Biochemist: The target is a DUF5666 domain-containing protein from Nitrospirota.

Target sequence: MPTIWGHLEKVDELLAPSPHVQVRTFLPGGIVIRVRAYIGAQTLIARGTDAVDVSDLREGEFVEVSYRQGKEGRLNAVTIYVRPEQTVGG

Starting minibinder: SALEARILRLARQLVRELETAPDMITIRVKGSGLGGRYAKFADFSEADKERIRAAVLEKVRPQAEYEAALAENQ

Modelled complex:
Amino acid sequence: MPTIWGHLEKVDELLAPSPHVQVRTFLPGGIVIRVRAYIGAQTLIARGTDAVDVSDLREGEFVEVSYRQGKEGRLNAVTIYVRPEQTVGG
Amino acid sequence: SALEARILRLARQLVRELETAPDMITIRVKGSGLGGRYAKFADFSEADKERIRAAVLEKVRPQAEYEAALAENQ
């Protein structure tokens, strides 16, 4: 299941047909990827070990989003974990 | 190595998502011929696509290392 991590750019609770998040991830070389993922009733959102609601998410938080591709190229979030930002390197 | 194979697999998976979800995933490349605008992966030159692939590889490396550490504990 594909996973993207980055900073929440936007959390939209009011858009029909469902709320969504936009996640911006910064890559080496001046490259930025922006991902939009829709939140449904089955999406698990957690901060640490605590399940939270989409209303608890704040712009700028570092998140890891696992998603599934849906109809017409939409991305549906399966899990959103709020996490400490990992450093690059290994 | 097995770690490098995982890194490549995760990187290829993310690049595939860039290619298959163009309305939901857009990329900005500093210094591209697209003026620094967000655009779909398909719209970039082959040289810029390679820049994106290389950057994705380096981004997924920490995740692959984390997953490898978890597998050692299984």

All structures and outcomes here are computed predictions, with no binding measurements behind them.

The first mutant combines T26A and R28P in the binder's strand, where T26 and R28 form backbone hydrogen bonds with target R34 and V32. In which direction does it push binding?

Structural biologist: Sharply downward in the prediction, so the starting design stays. Both bonds vanish, the pose shifts, and binder M24 loses its backbone bond to target R36. Proline lacks the amide hydrogen used in strand pairing, making it the likelier culprit, though the mutations aren't separated.

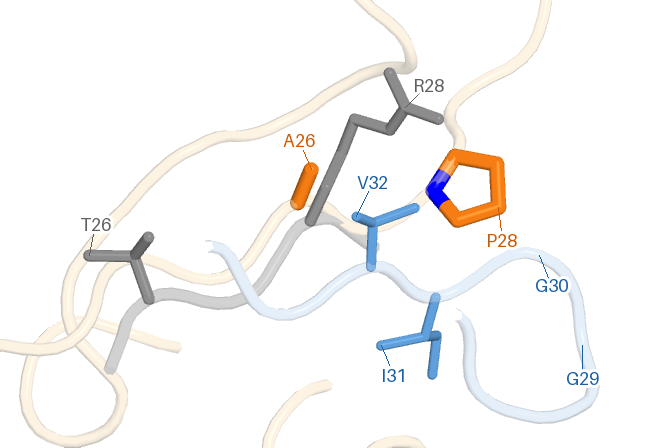
T26A and R28P near target G30, I31 and V32, with old side chains gray, new ones orange and target residues blue. Only one of the repeated predictions is pictured each time, with dashes for its possible hydrogen bonds; some don't hold up in repeat predictions, and the text doesn't count them.

Biochemist: Binder I27 rests against target I33, while Q63, in helix 2, grazes target W5. Does I27D with Q63K reduce affinity?

Structural biologist: Yes, predicted affinity falls, and both are dropped. D27 and K63 form salt bridges with target R34 and E64, but the binder shifts and loses the packing of its I27 and I25. New charge pairs may not repay that hydrophobic loss.

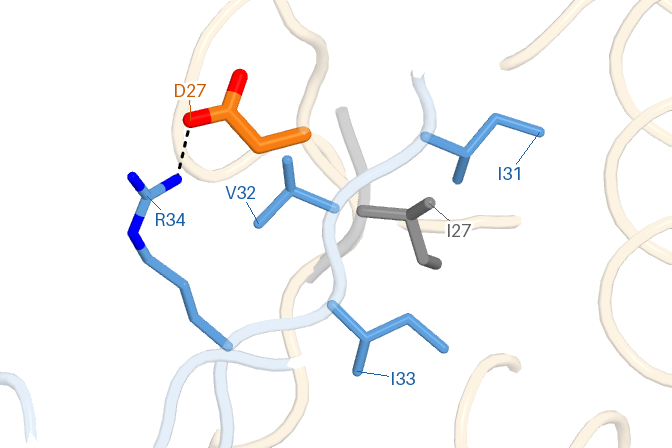
I27D beside target V32, I33 and R34.

Biochemist: With Q63E alone, replacing that glutamine near target W5, does the binder attach better?

Structural biologist: Yes, it is predicted to, and this becomes the best design so far. E63 lies against target W5 and Q86 and forms a salt bridge with R83, while binder K59 gains one with target E85. Complementary charge probably helps.

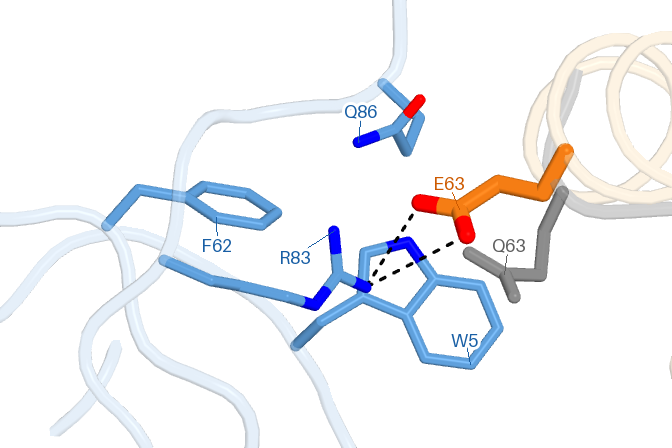
Q63E among target W5, R83 and Q86.

Biochemist: Binder M24, in the loop before the strand, bonds to target R36's backbone and touches R36, R74 and L75. Is M24L harmful or helpful?

Structural biologist: Harmful, the prediction suggests, so methionine stays. Leucine touches target Q69, G73, R74 and L75 but loses R36, backbone bond included. Its shorter, branched shape may seat the loop less well.

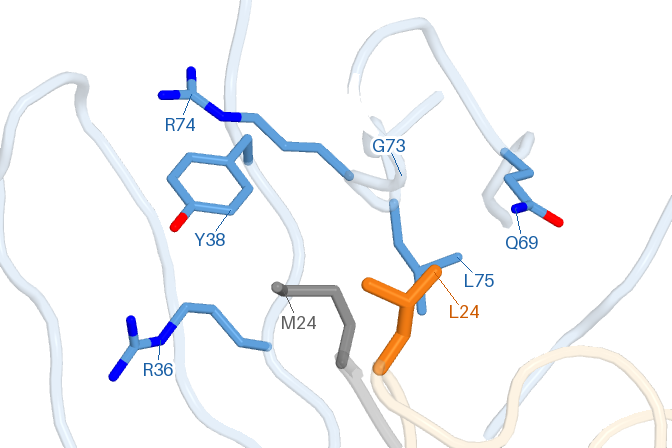
M24L with target R36, Q69, R74 and L75.

Biochemist: Identify the impact on binding strength of M24E at that same spot, plus K59Y. In helix 2, K59 touches target T25 and L27 and pairs with E85.

Structural biologist: Computed strength is essentially unaffected, and neither is kept. E24 preserves the backbone bond to target R36. Y59 gives up the salt bridge but meets target W5 and bonds to its backbone, so gains and losses may cancel.

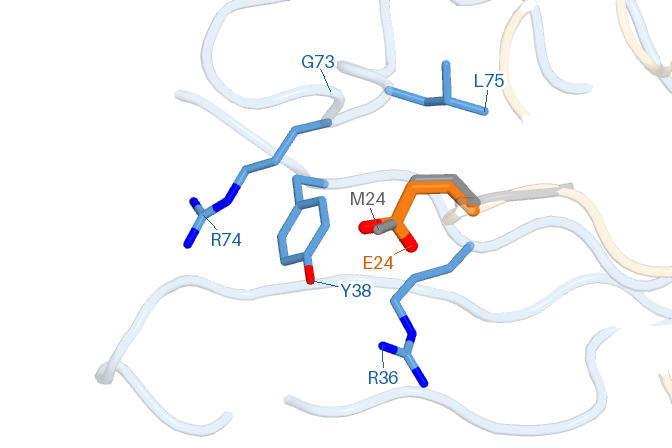
M24E near target R36, R74 and L75.

Biochemist: In helix 1, binder E17 touches target P2 and hydrogen-bonds to Y67; binder D43, in a loop, has no lasting contact. Which way do E17D and D43E push binding?

Structural biologist: Upward, as modelled, and both join the best design so far. D17 keeps target Y67 but leaves P2, E43 stays unengaged, and binder T20 gains a hydrogen bond to target Q69. The shorter aspartate might let the helix settle better, but neither mutation can take sole credit.

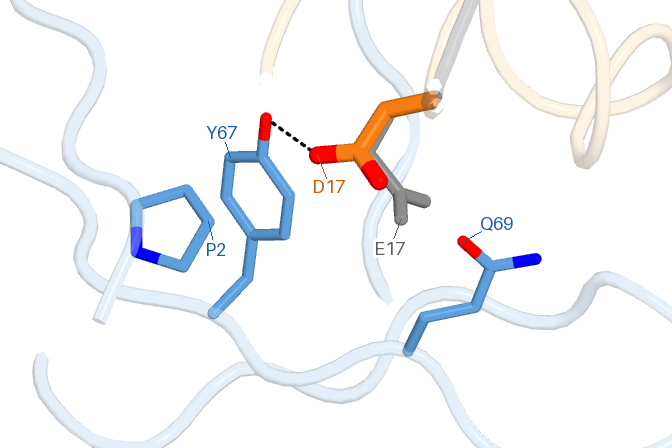
E17D beside target P2, Y67 and Q69.

Biochemist: Binder M24 now touches target R36, Y38, R74 and L75, and A55, in helix 2, meets target L27 and I31. Do M24R and A55R reduce affinity?

Structural biologist: Yes, predicted affinity drops steeply, and both are discarded. The contacts survive, and R55 even adds target P28, but binder R24 sits close to target R74. Repulsion between these positive charges is plausible, as is a cost for putting R55 against hydrophobic residues.

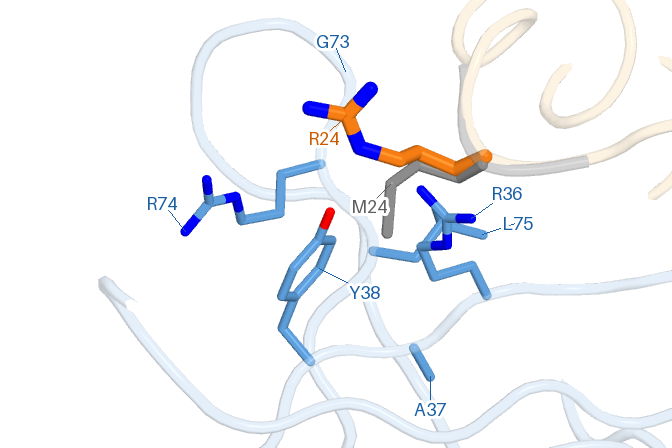
M24R among target R36, Y38, R74 and L75.

Biochemist: Binder loop residue A21 leans on target L75, and P62, in helix 2, brushes target G89. After A21D and P62S, does the binder attach better?

Structural biologist: No, it is expected to attach less well, so neither stays. Neither new residue holds a contact, and binder T20 loses its bond to target Q69. Charged aspartate probably makes a poor neighbour for the leucine, though P62S may contribute.

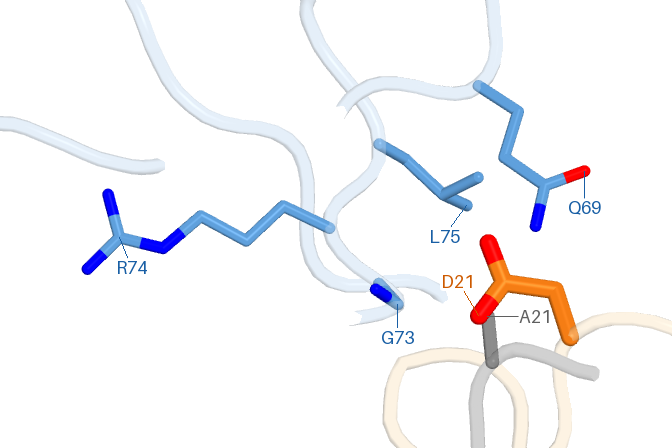
A21D near target Q69, G73 and L75.

Biochemist: Binder T20, in helix 1, makes that hydrogen bond to target Q69. Is T20N harmful or helpful?

Structural biologist: Neither, by prediction, so threonine remains. N20 bonds to Q69 through its backbone, and binder T26 gains a hydrogen bond to target R34. One polar link seems to substitute for another.

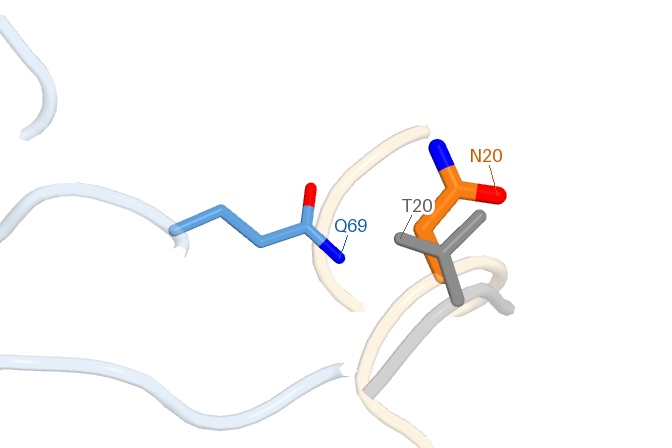
T20N beside target Q69.

Biochemist: Just past the strand, binder K30 touches target G30, bonding backbone to backbone. What is the impact of K30T on binding strength?

Structural biologist: Modelled strength hardly changes, and lysine stays. Threonine retains that bond and adds another to G30's backbone, which apparently brings little extra.

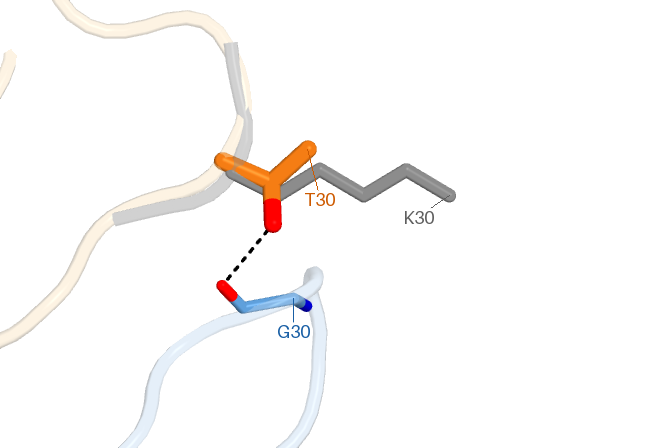
K30T beside target G30.

Biochemist: Binder Q13, in helix 1, rests on target P2, and binder A21 on target L75. In which direction do Q13E and A21V push binding?

Structural biologist: Nowhere much in the prediction, so neither is adopted. E13 still meets P2, while valine keeps L75 and reaches target Q69 and G73. There seems to be room for a little more bulk, without evident reward.

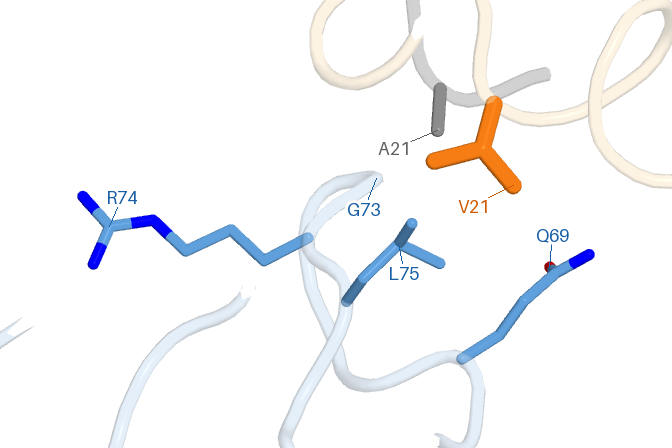
A21V among target Q69, G73 and L75.

Biochemist: Does A21S, at that same contact, reduce affinity when paired with T26S, where the binder bonds to target R34's backbone?

Structural biologist: No, predicted affinity is about level, and the best design so far stands. S21 keeps target L75 and hydrogen-bonds to Q69 and the backbone of G73. S26 preserves the strand pairing. Both small, uncharged replacements appear to fit.

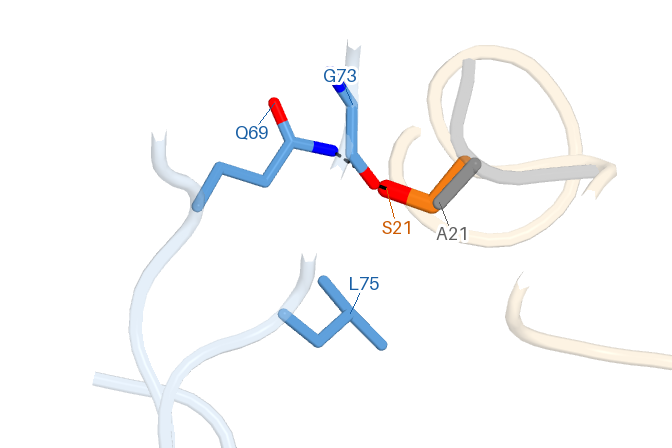
A21S with target Q69, G73 and L75.

Biochemist: Binder K30 pairs with target G30, and R51, in helix 2, bonds to target G29's backbone. After K30R and R51H, does the binder attach better?

Structural biologist: No, about as before in the prediction, and neither is retained. R30 keeps the backbone bond, while H51 loses G29 and only skims target I31. That suggests the G29 bond is dispensable.

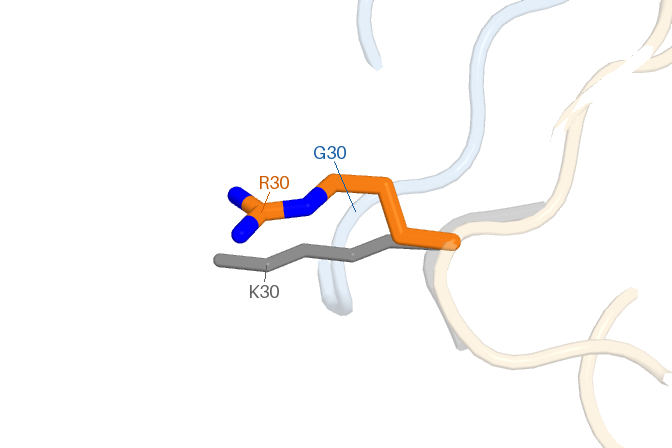
K30R beside target G30.

Biochemist: Binder L18, in helix 1, currently has no stable contact, while M24 lies against target R36, Y38, R74 and L75. Is L18M with M24Y harmful or helpful?

Structural biologist: Helpful, according to the prediction, and both enter the best design so far. M18 reaches target I33. Y24 keeps the R36 backbone bond and lies against target Y38, G73, R74 and L75. Flexible methionine may fill a hydrophobic gap while the ring covers the neighbouring patch, but their shares are unknown.

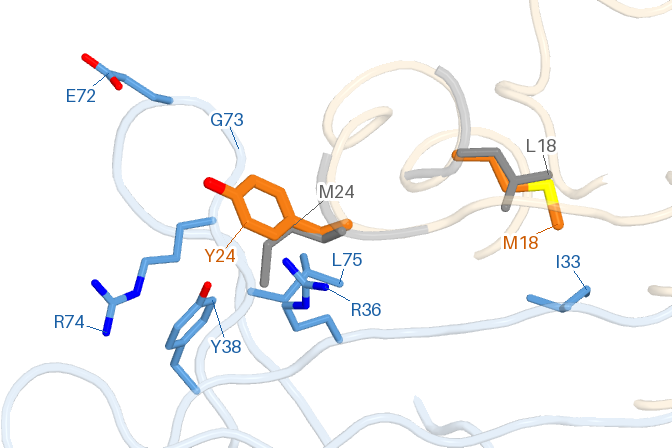
M24Y and L18M with target I33, R36, Y38, R74 and L75.

Biochemist: Binder K59 now touches target I4, T25 and L27, and binder P62 meets target V88. Identify the impact of K59V and P62L on binding strength.

Structural biologist: Predicted strength is much the same, so both are left out. V59 keeps only L27, and L62 just brushes target Q86. Binder E63 regains its salt bridge with target R83 and binder I52 meets target I31, perhaps compensating.

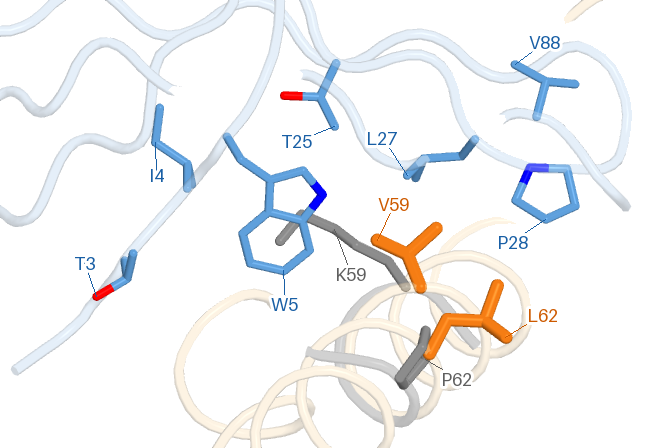
K59V and P62L near target I4, T25, L27 and V88.

Biochemist: In helix 1, binder L14 lightly contacts target I4, I33 and Y67. Which way does binding move with L14N plus K59E, replacing that same lysine?

Structural biologist: Downward, as computed, and neither is kept. N14 loses those contacts, while E59 keeps target L27 and trades I4 and T25 for W5. A polar residue at 14 may suit its hydrophobic surroundings poorly, though the charge reversal could also matter.

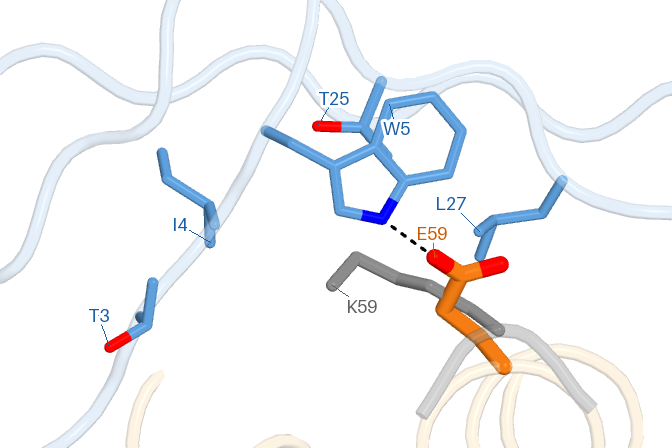
K59E near target I4, W5, T25 and L27.

Biochemist: Does K59Y alone, in place of the lysine against target I4, T25 and L27, reduce affinity?

Structural biologist: No, expected affinity stays about the same, and lysine remains. Tyrosine keeps those neighbours, adds target W5 and bonds to its backbone, while binder Y66 loses target T87. The contacts don't clearly explain the lack of gain.

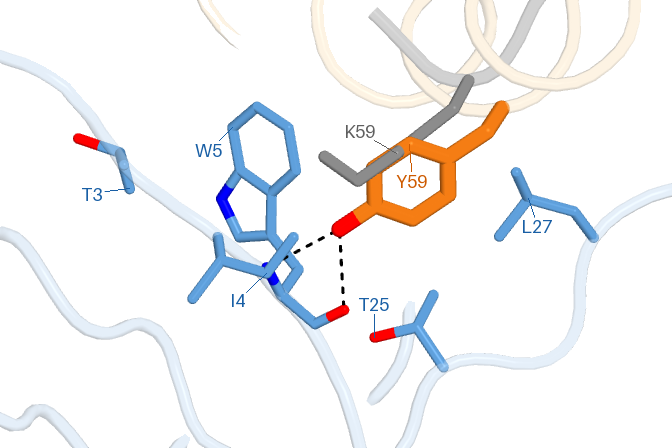
K59Y among target I4, W5, T25 and L27.

Biochemist: Binder Y24 covers target Y38, G73, R74 and L75, and binder E63 touches target W5 and V88. After Y24R and E63R, does the binder attach better?

Structural biologist: No, far less well in the prediction, so both are rejected. Binder R24 keeps its backbone bond but lies near the positive charge of target R36. R63 retains W5 and forms a salt bridge with target E64. Repulsion at 24 is again a suspect, although arginine there never appears alone.

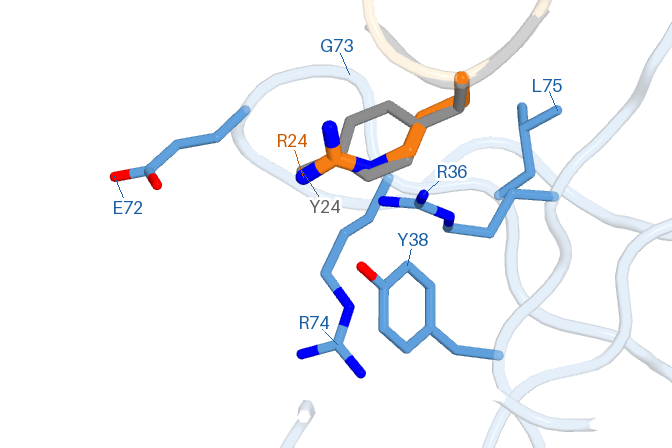
Y24R among target R36, Y38, R74 and L75.

Biochemist: Binder D17 hydrogen-bonds to target Y67, and binder E67, in helix 2, sits near the like-charged target E64. Is D17S with E67N harmful or helpful?

Structural biologist: Helpful, as modelled, and both are carried forward. S17 keeps the bond to target Y67, and binder N67 hydrogen-bonds to target E64. Binder Q13 and L14 also gain contacts with target M1 and I4, respectively. Relieving repulsion is a likely reason, though serine may contribute.

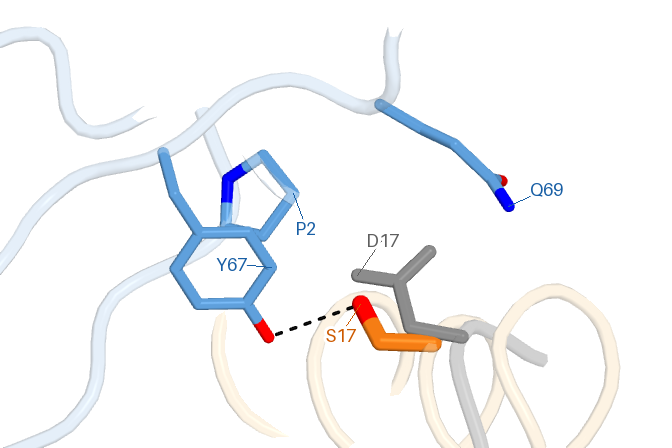
D17S beside target P2, Y67 and Q69.

Biochemist: Which design is best overall?

Structural biologist: The one carrying E17S, L18M, M24Y, D43E, Q63E and E67N, which is predicted to be far better than the start.

Final sequence: SALEARILRLARQLVRSMETAPDYITIRVKGSGLGGRYAKFAEFSEADKERIRAAVLEKVRPEAEYNAALAENQ

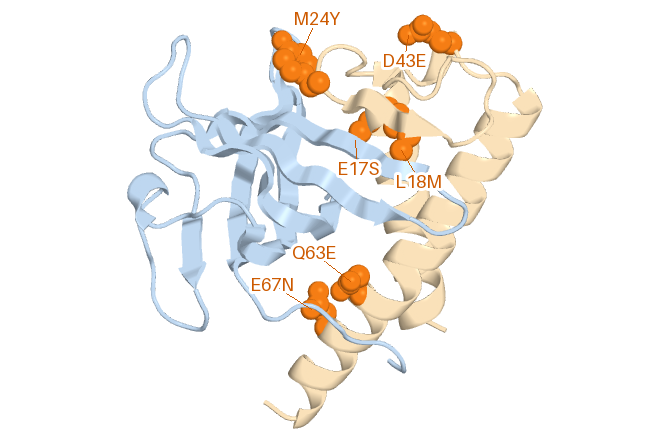
The final complex, with the target pale blue, the binder pale orange and side chains that differ from the start as orange spheres.

Biochemist: What does this target want from a binder?

Structural biologist: The predictions favor backbone pairing from binder positions 24, 26, 28 and 30 to target R36, R34, V32 and G30. Between these, hydrophobic binder I25, I27 and V29 cover target V35, I33 and I31.

Nearby, they favor methionine at binder 18 together with tyrosine at 24, leucine at 14, a small uncharged residue at 21, and short hydrogen-bonding side chains at 17 and 20 for target Y67 and Q69. In helix 2, glutamate at 63, by target W5 and R83, is the one gain isolated to a single mutation, and a neutral polar residue at 67 seems to suit target E64. Binder 30 tolerates threonine or arginine, and 59 tyrosine or valine.

They argue against leucine at 24 and, from paired mutations, against proline in the strand, aspartate at 21 or 27, and especially arginine at 24, beside the target's own arginines.